Biochemist: The site on this substrate-binding domain-containing protein from Lactiplantibacillus plantarum mixes greasy side chains, charged groups and strands whose backbones need hydrogen bonds. How does a minibinder cover the grease without stranding the polar groups?

The target is: MDREGDLNLKVGYFSIFDGVLMRDLILSYTRAKVNPTIHFSTIEESVEHLLADLSLSKVDCGFINNYGEYHFINRSLFNFVDVYENEMVLAISRLNPLSEKTLITENDLIGNQLLYYSTEVSDYMRETFLETIGNENIQHSIKRVSSIEQLMIECSLGSGLAYVTKGLYERSLSCDPNLVFRKILSTKERQNTSCN

The 78-residue starting binder is: MSNPKLKFKFVFPPTVSADKVDEAVKEALEEAGEEDVEAIFVFINPKDDDDDDEVRLWIAALKNDGSFKFFEFTIDKK

Here is the predicted structure of the unmutated complex.
């Protein structure tokens, strides 16, 4: 008999949409009833916090996004495996005239508050979202919201545009009939823009 | 081709060789049918009862139909 018979895995993730993906994995593993039995515990934290916890063995593994270079992170201290890609989209209130456009450009964001979700303050998280969309045009108009409910409410009332993964939109925001999702053309993907 | 995408990376301590993890992922993709796999999740348990030289690696391949196929590997540290 091994020492415990069961295994314990502490998993960190950087945002709620990573947590939903991880939840689905954990549920599927548990339902399959395969050996070994694994007991999962999870924690949502910033990328900086997650990497520190990995270094201190407070968590065993984690999910993070990769938006290019982690210049202030010593990459030799960590192993990375690509796991999943998810599109970034905008959730837009039907009260906002942008909801009537089929293609949203970076210039369309000028004059609008951009909202993003993060459970804790993180300069890295803020900069990561800005880099996804070519931050030159909107870096003074971005606001963190620490609650998905608050994000949905503020977005639905037209107070800002929610910049989220498509997965987060589908799982958390799509239930609001006053919201639509729209794809956004970013500076990083101008050469790959699809036309409607 | 499409909108900006957020890439997710699995992060784990350097006690495990990235090359051996990549080999295990490649094997899992081949067994699961690479065209049918949407995502790969990798789990490492550093509390494995073999603190000495080996770790267990669990790989879950999320298939396009929403199901998972699971694999277990034992790999050497470093």
């Amino acid at each position: 008999m091994d020492r415990e018979g069961d295994l314990n895995l502490k998993v960190g993730y950087f945002s709620i949409f990573d947590g939903v993906l991880m939840r689905d994995l954990i549920l599927s593993y548990t339902r399959a009833k395969v050996n070994p039995t694994i007991h999962f515990s999870t924690i949502e934290e910033s990328v900086e916090h997650l990497l520190a916890d990995l270094s201190l063995s407070k968590v065993d593994c984690g999910f993070i996004n990769n938006y290019g270079e982690y210049h202030f992170i010593n990459r030799s201290l960590f192993n990375f495996v690509d796991v999943y890609e998810n599109e970034m989209v905008l959730a837009i209130s039907r009260l906002n005239p942008l909801s009537e456009k089929t293609l949203i450009t970076e210039n369309d964001l000028i004059g609008n508050q951009l909202l993003y979700y993060s459970t804790e303050v993180s300069d890295y998280m803020r900069e990561t979202f800005l880099e996804t969309i070519g931050n030159e045009n909107i870096q003074h108009s971005i606001k963190r919201v620490s609650s998905i409910e608050q994000l949905m409410i503020e977005c639905s009332l037209g107070s800002g545009l929610a910049y989220v993964t498509k997965g987060l939109y589908e799982r958390s925001l799509s239930c609001d009939p006053n919201l639509v999702f729209r794809k956004i053309l970013s500076t990083k993907e101008r050469q790959n823009t699809s036309c409607n | 081709m499409s909108n900006p995408k957020l890439k997710f990376k699995f992060v784990f301590p350097p006690t495990v060789s990235a090359d051996k993890v990549d080999e295990a992922v490649k094997e899992a993709l081949e067994e699961a049918g690479e065209e049918d796999v949407e995502a790969i999740f990798v789990f490492i348990n550093p509390k494995d009862d073999d603190d000495d030289d080996e770790v267990r690696l669990w790989i879950a391949a999320l298939k396009n139909d929403g199901s998972f196929k699971f694999f277990e590997f034992t790999i050497d540290k470093k």

Structural biologist: Every structure and binding outcome here is computed, not measured. The starting binder has no reliably predicted position on the target.

Biochemist: What happens with the binder swaps P4→R, in a loop, and L6→K, in the first strand?

Structural biologist: Neither original residue has contacts I can trust. Predicted affinity decreases, so the start remains the current lead. This variant can't be placed reliably either, which leaves the drop unexplained.

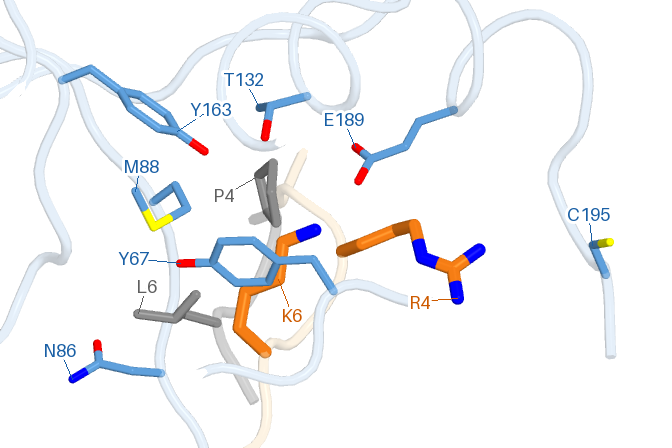
Binder swaps P4→R and L6→K with target N86, M88 and T132, showing old side chains in gray, new ones in orange and target residues in blue. Dashes in these pictures mark polar contacts in a single prediction; the text goes by what most predictions agree on, which may be fewer bonds.

Biochemist: And F12→L, further along that strand?

Structural biologist: The phenylalanine's partners are unknown. Trading its ring for a smaller, branched side chain decreases predicted affinity, and the swap is dropped. The placement is still too uncertain to say why.

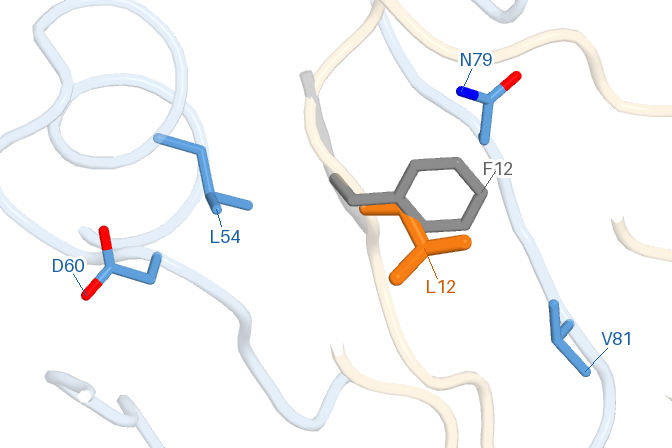
Binder swap F12→L with target L54, D60, N79 and V81.

Biochemist: What about K47→R, which keeps a loop's positive charge?

Structural biologist: K47 has no dependable contacts to compare. Predicted affinity is essentially unchanged, the binding mode stays unresolved, and the start is still the current lead.

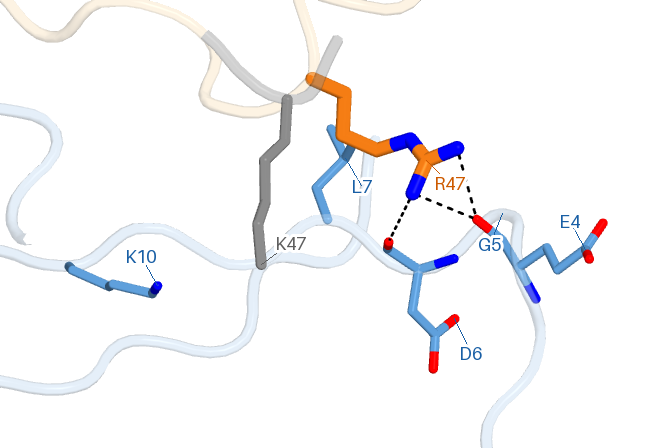
Binder swap K47→R with target E4, D6 and L7.

Biochemist: Suppose the first strand takes K5→R and F8→Y together.

Structural biologist: Again, I can't assign partners to the old residues. Predicted affinity increases, and this variant becomes the current lead, now with a credible position on the target. Binder R5 forms a salt bridge with target E85. Binder Y8 lies against target F14, F17, Y84 and N86, pairs its backbone with target V83 and Y84, and hydrogen-bonds to the backbone of target I16. Tyrosine plausibly suits an aromatic pocket with a polar rim, but either swap could be responsible.

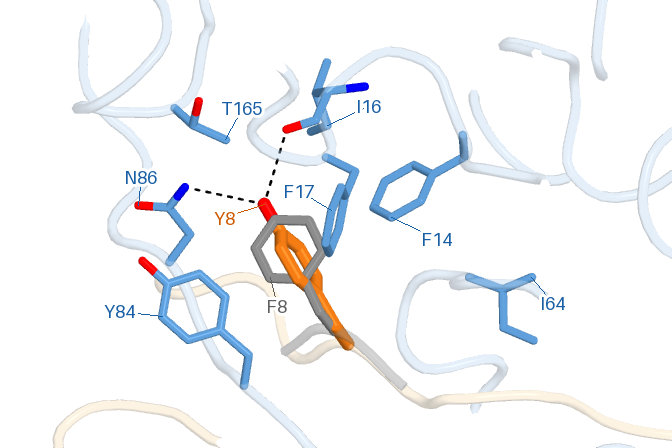
Binder swap F8→Y with target F14, I16, F17, Y84 and N86.

Biochemist: From there, how do L6→Q and V11→I fare in the same strand?

Structural biologist: Binder L6 touches target F14, I16, N65 and M88, while binder V11 sits among target L51, L54, G62, F78 and F80. The pair decreases predicted affinity and isn't kept. Both positions retain their backbone hydrogen bonds, but Q6 loses target F14 and I16, and I11 exchanges target L51 for I64. A polar amide may be a poor substitute for leucine there, though the isoleucine and contact shifts elsewhere could also matter.

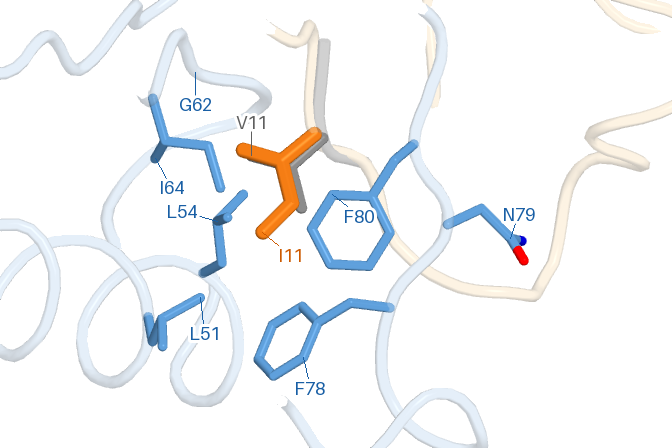
Binder swap V11→I with target L51, L54, I64, F78 and F80.

Biochemist: What does K9→L do?

Structural biologist: Binder K9, also in the first strand, makes a salt bridge with target D82, a hydrogen bond to target Y70 and a backbone pairing with target I64. It also rests against target N66 and F80. With leucine, predicted affinity decreases, so lysine stays. The complex is no longer modelled with confidence, perhaps because leucine can't supply those polar side-chain interactions.

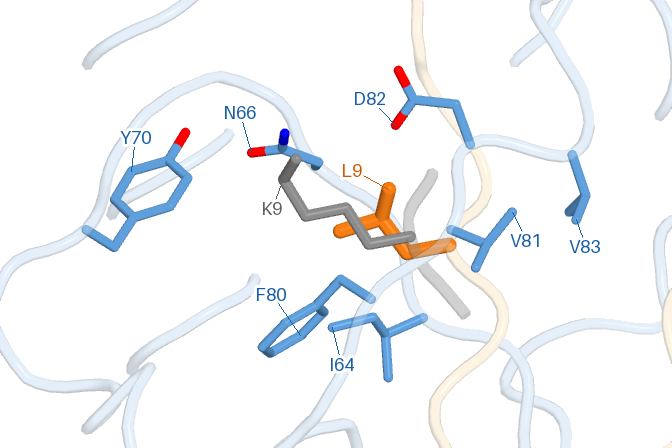
Binder swap K9→L with target N66, Y70, F80 and D82.

Biochemist: How about P13→A with F70→M?

Structural biologist: Binder P13 ends the first strand against target L54, and binder F70, in the fourth strand, leans on S28 and Y29 of a target helix. Predicted affinity decreases sharply, and both swaps are discarded. No trustworthy placement remains. Losing proline's rigidity or phenylalanine's flat face could be the cause, and I can't separate them.

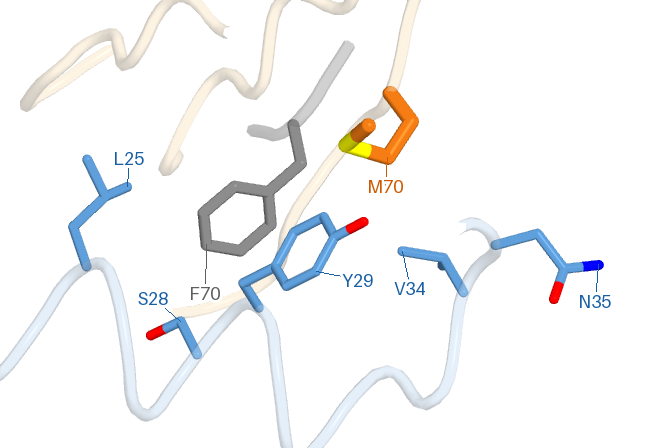
Binder swap F70→M with target L25, S28 and Y29.

Biochemist: And M1→I with F43→S?

Structural biologist: At the binder's tip, M1 touches target L185. Binder F43, in the second strand, nestles among target L9, V11, L25, F40 and F63. There is a large decrease in predicted affinity, so the current lead stands. The variant's position becomes uncertain. I suspect that small, polar serine leaves the hydrophobic cluster unfilled, but neither swap appears alone.

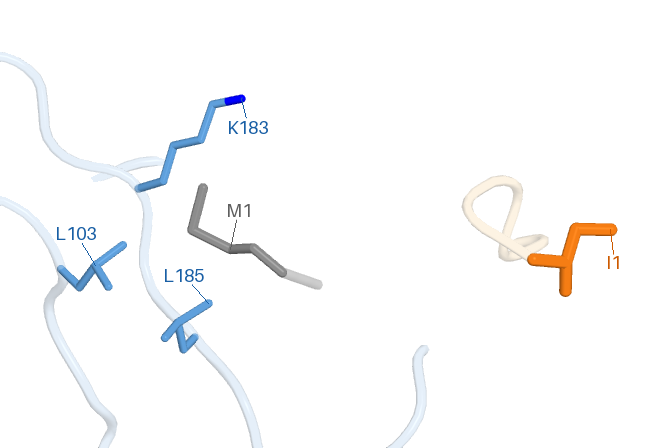
Binder swap M1→I, with the variant laid onto the earlier design's pose, beside target L103, K183 and L185.

Biochemist: What comes of P4→G and I40→V?

Structural biologist: Binder P4 fits against target M88, T132, I184 and S186, with a backbone hydrogen bond to that methionine. Binder I40, in the second strand, meets target V83 through both packing and backbone pairing. Predicted affinity decreases, and neither swap carries forward. The new contacts can't be read reliably. Both swaps remove hydrocarbon, and glycine loosens the chain, so poorer packing or extra flexibility may contribute.

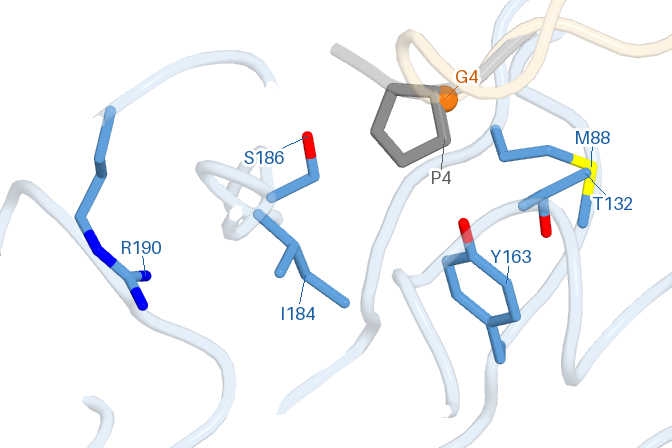
Binder swap P4→G with target M88, T132, I184 and S186.

Biochemist: What if loop residue 46 takes P46→F?

Structural biologist: The proline lies against target D60. Predicted affinity holds about level, and the current lead keeps P46. Phenylalanine reaches only the same aspartate, which probably has little to offer a larger hydrophobic group.

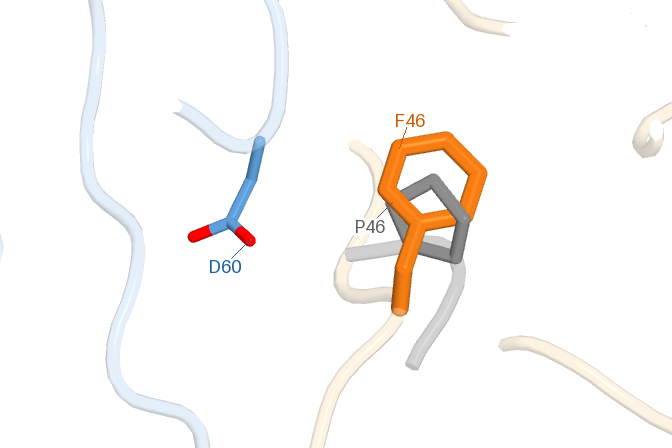
Binder swap P46→F with target D60.

Biochemist: How do N3→S and P14→A behave, in the loops flanking the first strand?

Structural biologist: Binder N3 hydrogen-bonds to target E87 and touches target K183, while binder P14 rests on target S76 and L77. Predicted affinity increases greatly, making this the current lead. S3 keeps the bond to target E87 and adds one to the backbone of target I184. A14 contacts target L77 and F78 and forms a backbone hydrogen bond with that leucine. Alanine has the backbone NH that proline lacks, which may let the strand pairing extend, although the credit belongs to the pair.

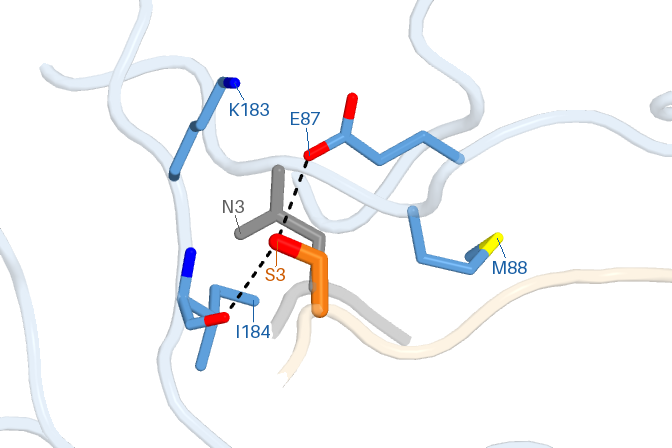
Binder swap N3→S with target E87, K183 and I184.

Biochemist: Back at binder position 9, what about K9→F?

Structural biologist: In the current lead, the lysine still touches target N66 and F80 and forms its salt bridge with target D82. The swap decreases predicted affinity and is set aside. F9 keeps the backbone bond to target I64 and lies against target N65, N66, F80 and D82, but the salt bridge is gone. Since leucine also falls short here, the charge probably matters more than hydrophobic bulk.

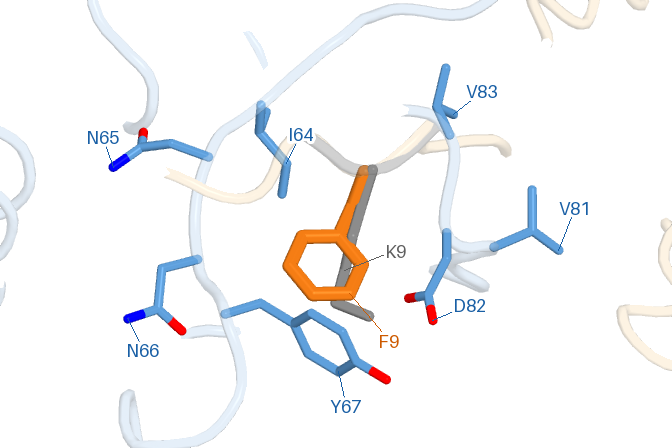
Binder swap K9→F with target I64, N65, N66 and D82.

Biochemist: And F41→L, in the second strand?

Structural biologist: Binder F41 sits among target F17, L21, L25 and F63. Here predicted affinity increases, and leucine joins the current lead. It gives up target L21 but reaches target M22 and Y84. Elsewhere, binder Y8 gains a hydrogen bond to target N86, and binder F68 and F70 pick up target L21 and L25, respectively. Binder I40 loses its backbone bond to target V83, and binder W58 leaves target P36. The smaller side chain may let the surrounding surfaces settle together better.

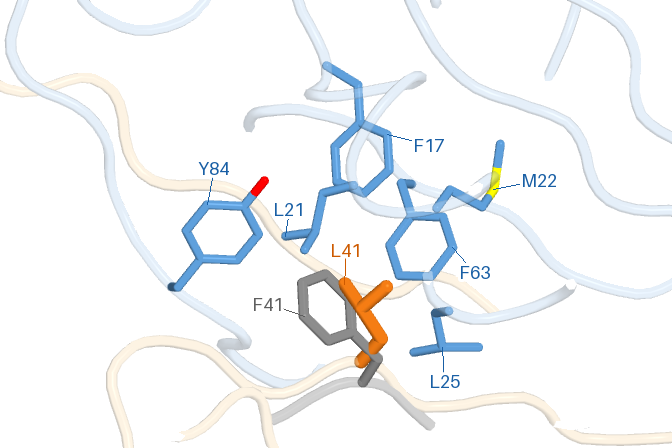
Binder swap F41→L with target F17, L21, M22, L25, F63 and Y84.

Biochemist: What does reversing a charge in the binder's first helix, D22→R, do?

Structural biologist: The aspartate only grazes target V81. The reversal increases predicted affinity, and this variant takes over as the current lead. R22 lies against that valine and hydrogen-bonds to the backbone of target F80, while binder F10 loses its packing against target V81. Arginine likely helps because it is long and can donate a hydrogen bond to a backbone carbonyl.

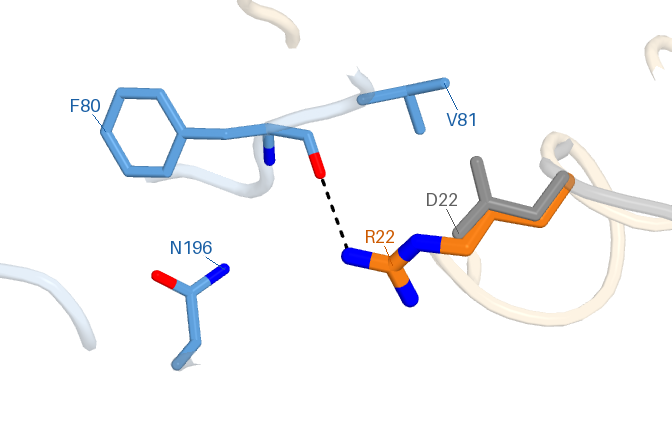
Binder swap D22→R with target F80, V81 and N196.

Biochemist: And the reversal E38→R, in the second strand?

Structural biologist: Binder E38 makes only glancing contact with target Y84. Predicted affinity decreases, so glutamate is retained. Arginine hardly reaches that tyrosine either. Some contacts shift nearby, including a restored backbone bond between binder I40 and target V83, but they don't explain the decrease.

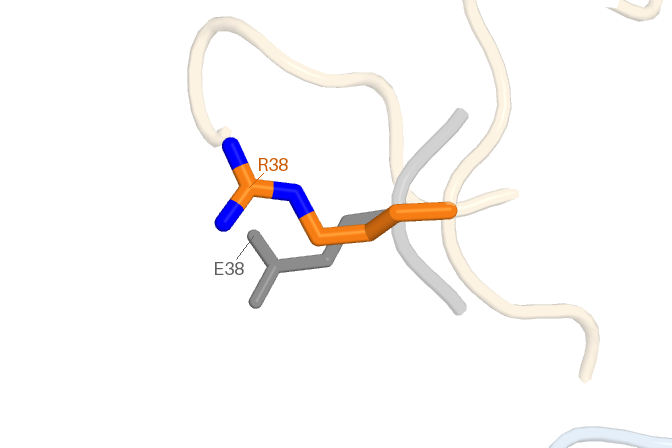
Binder swap E38→R, with no target residue close enough to be drawn.

Biochemist: How does R22→T compare with the current lead?

Structural biologist: Binder R22 has its hydrogen bond to the backbone of target F80 and its contact with target V81. With threonine, predicted affinity decreases, and arginine stays. T22 loses the bond and merely brushes the valine, although binder N45 gains a hydrogen bond to the backbone of target N8. Like aspartate, threonine seems too short to span the gap.

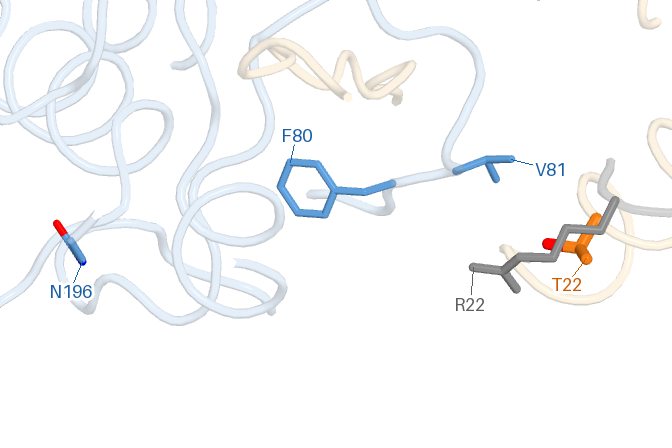
Binder swap R22→T with target F80, V81 and N196.

Biochemist: Which design comes out best overall?

Structural biologist: The one carrying N3→S, K5→R, F8→Y, P14→A, D22→R and F41→L. Its predicted affinity is far above that of the start, and its interface is modelled with confidence.

Its sequence is: MSSPRLKYKFVFPATVSADKVREAVKEALEEAGEEDVEAILVFINPKDDDDDDEVRLWIAALKNDGSFKFFEFTIDKK

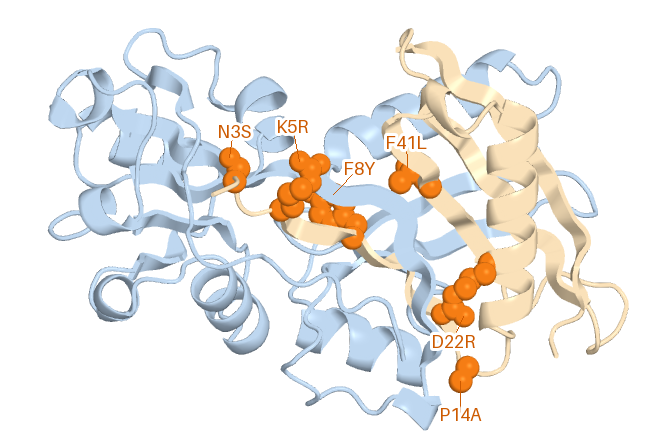
The whole final complex, with the target in pale blue, the binder in pale orange and side chains that differ from the start as orange spheres.

Biochemist: So what does this target want from a binder?

Structural biologist: The predictions favor an extended segment, roughly binder positions 2 to 14, that pairs its backbone with the target's. Along it, they favor hydrophobic L6 and V11, a tyrosine at 8 that meets both aromatic and polar groups, and positive charges at 5 and 9 facing target E85 and D82. Serine at 3 and alanine at 14 are favored as a pair. Of these positions, only 9 is examined by single swaps.

They also favor a hydrophobic face, with binder L41 and F43 against target M22, L25 and F63, and binder F68 and F70 along the target helix around S28. Leucine is preferred to phenylalanine at 41. Binder position 22 does best with a long hydrogen-bond donor that reaches the backbone of target F80.

On the binder, the predictions argue against hydrophobic replacements for K9, short side chains at 22, leucine at 12 and arginine at 38. More tentatively, because those swaps come in pairs, they disfavor polar residues at 6 or 43 and the loss of P4, P13 or the ring at 70.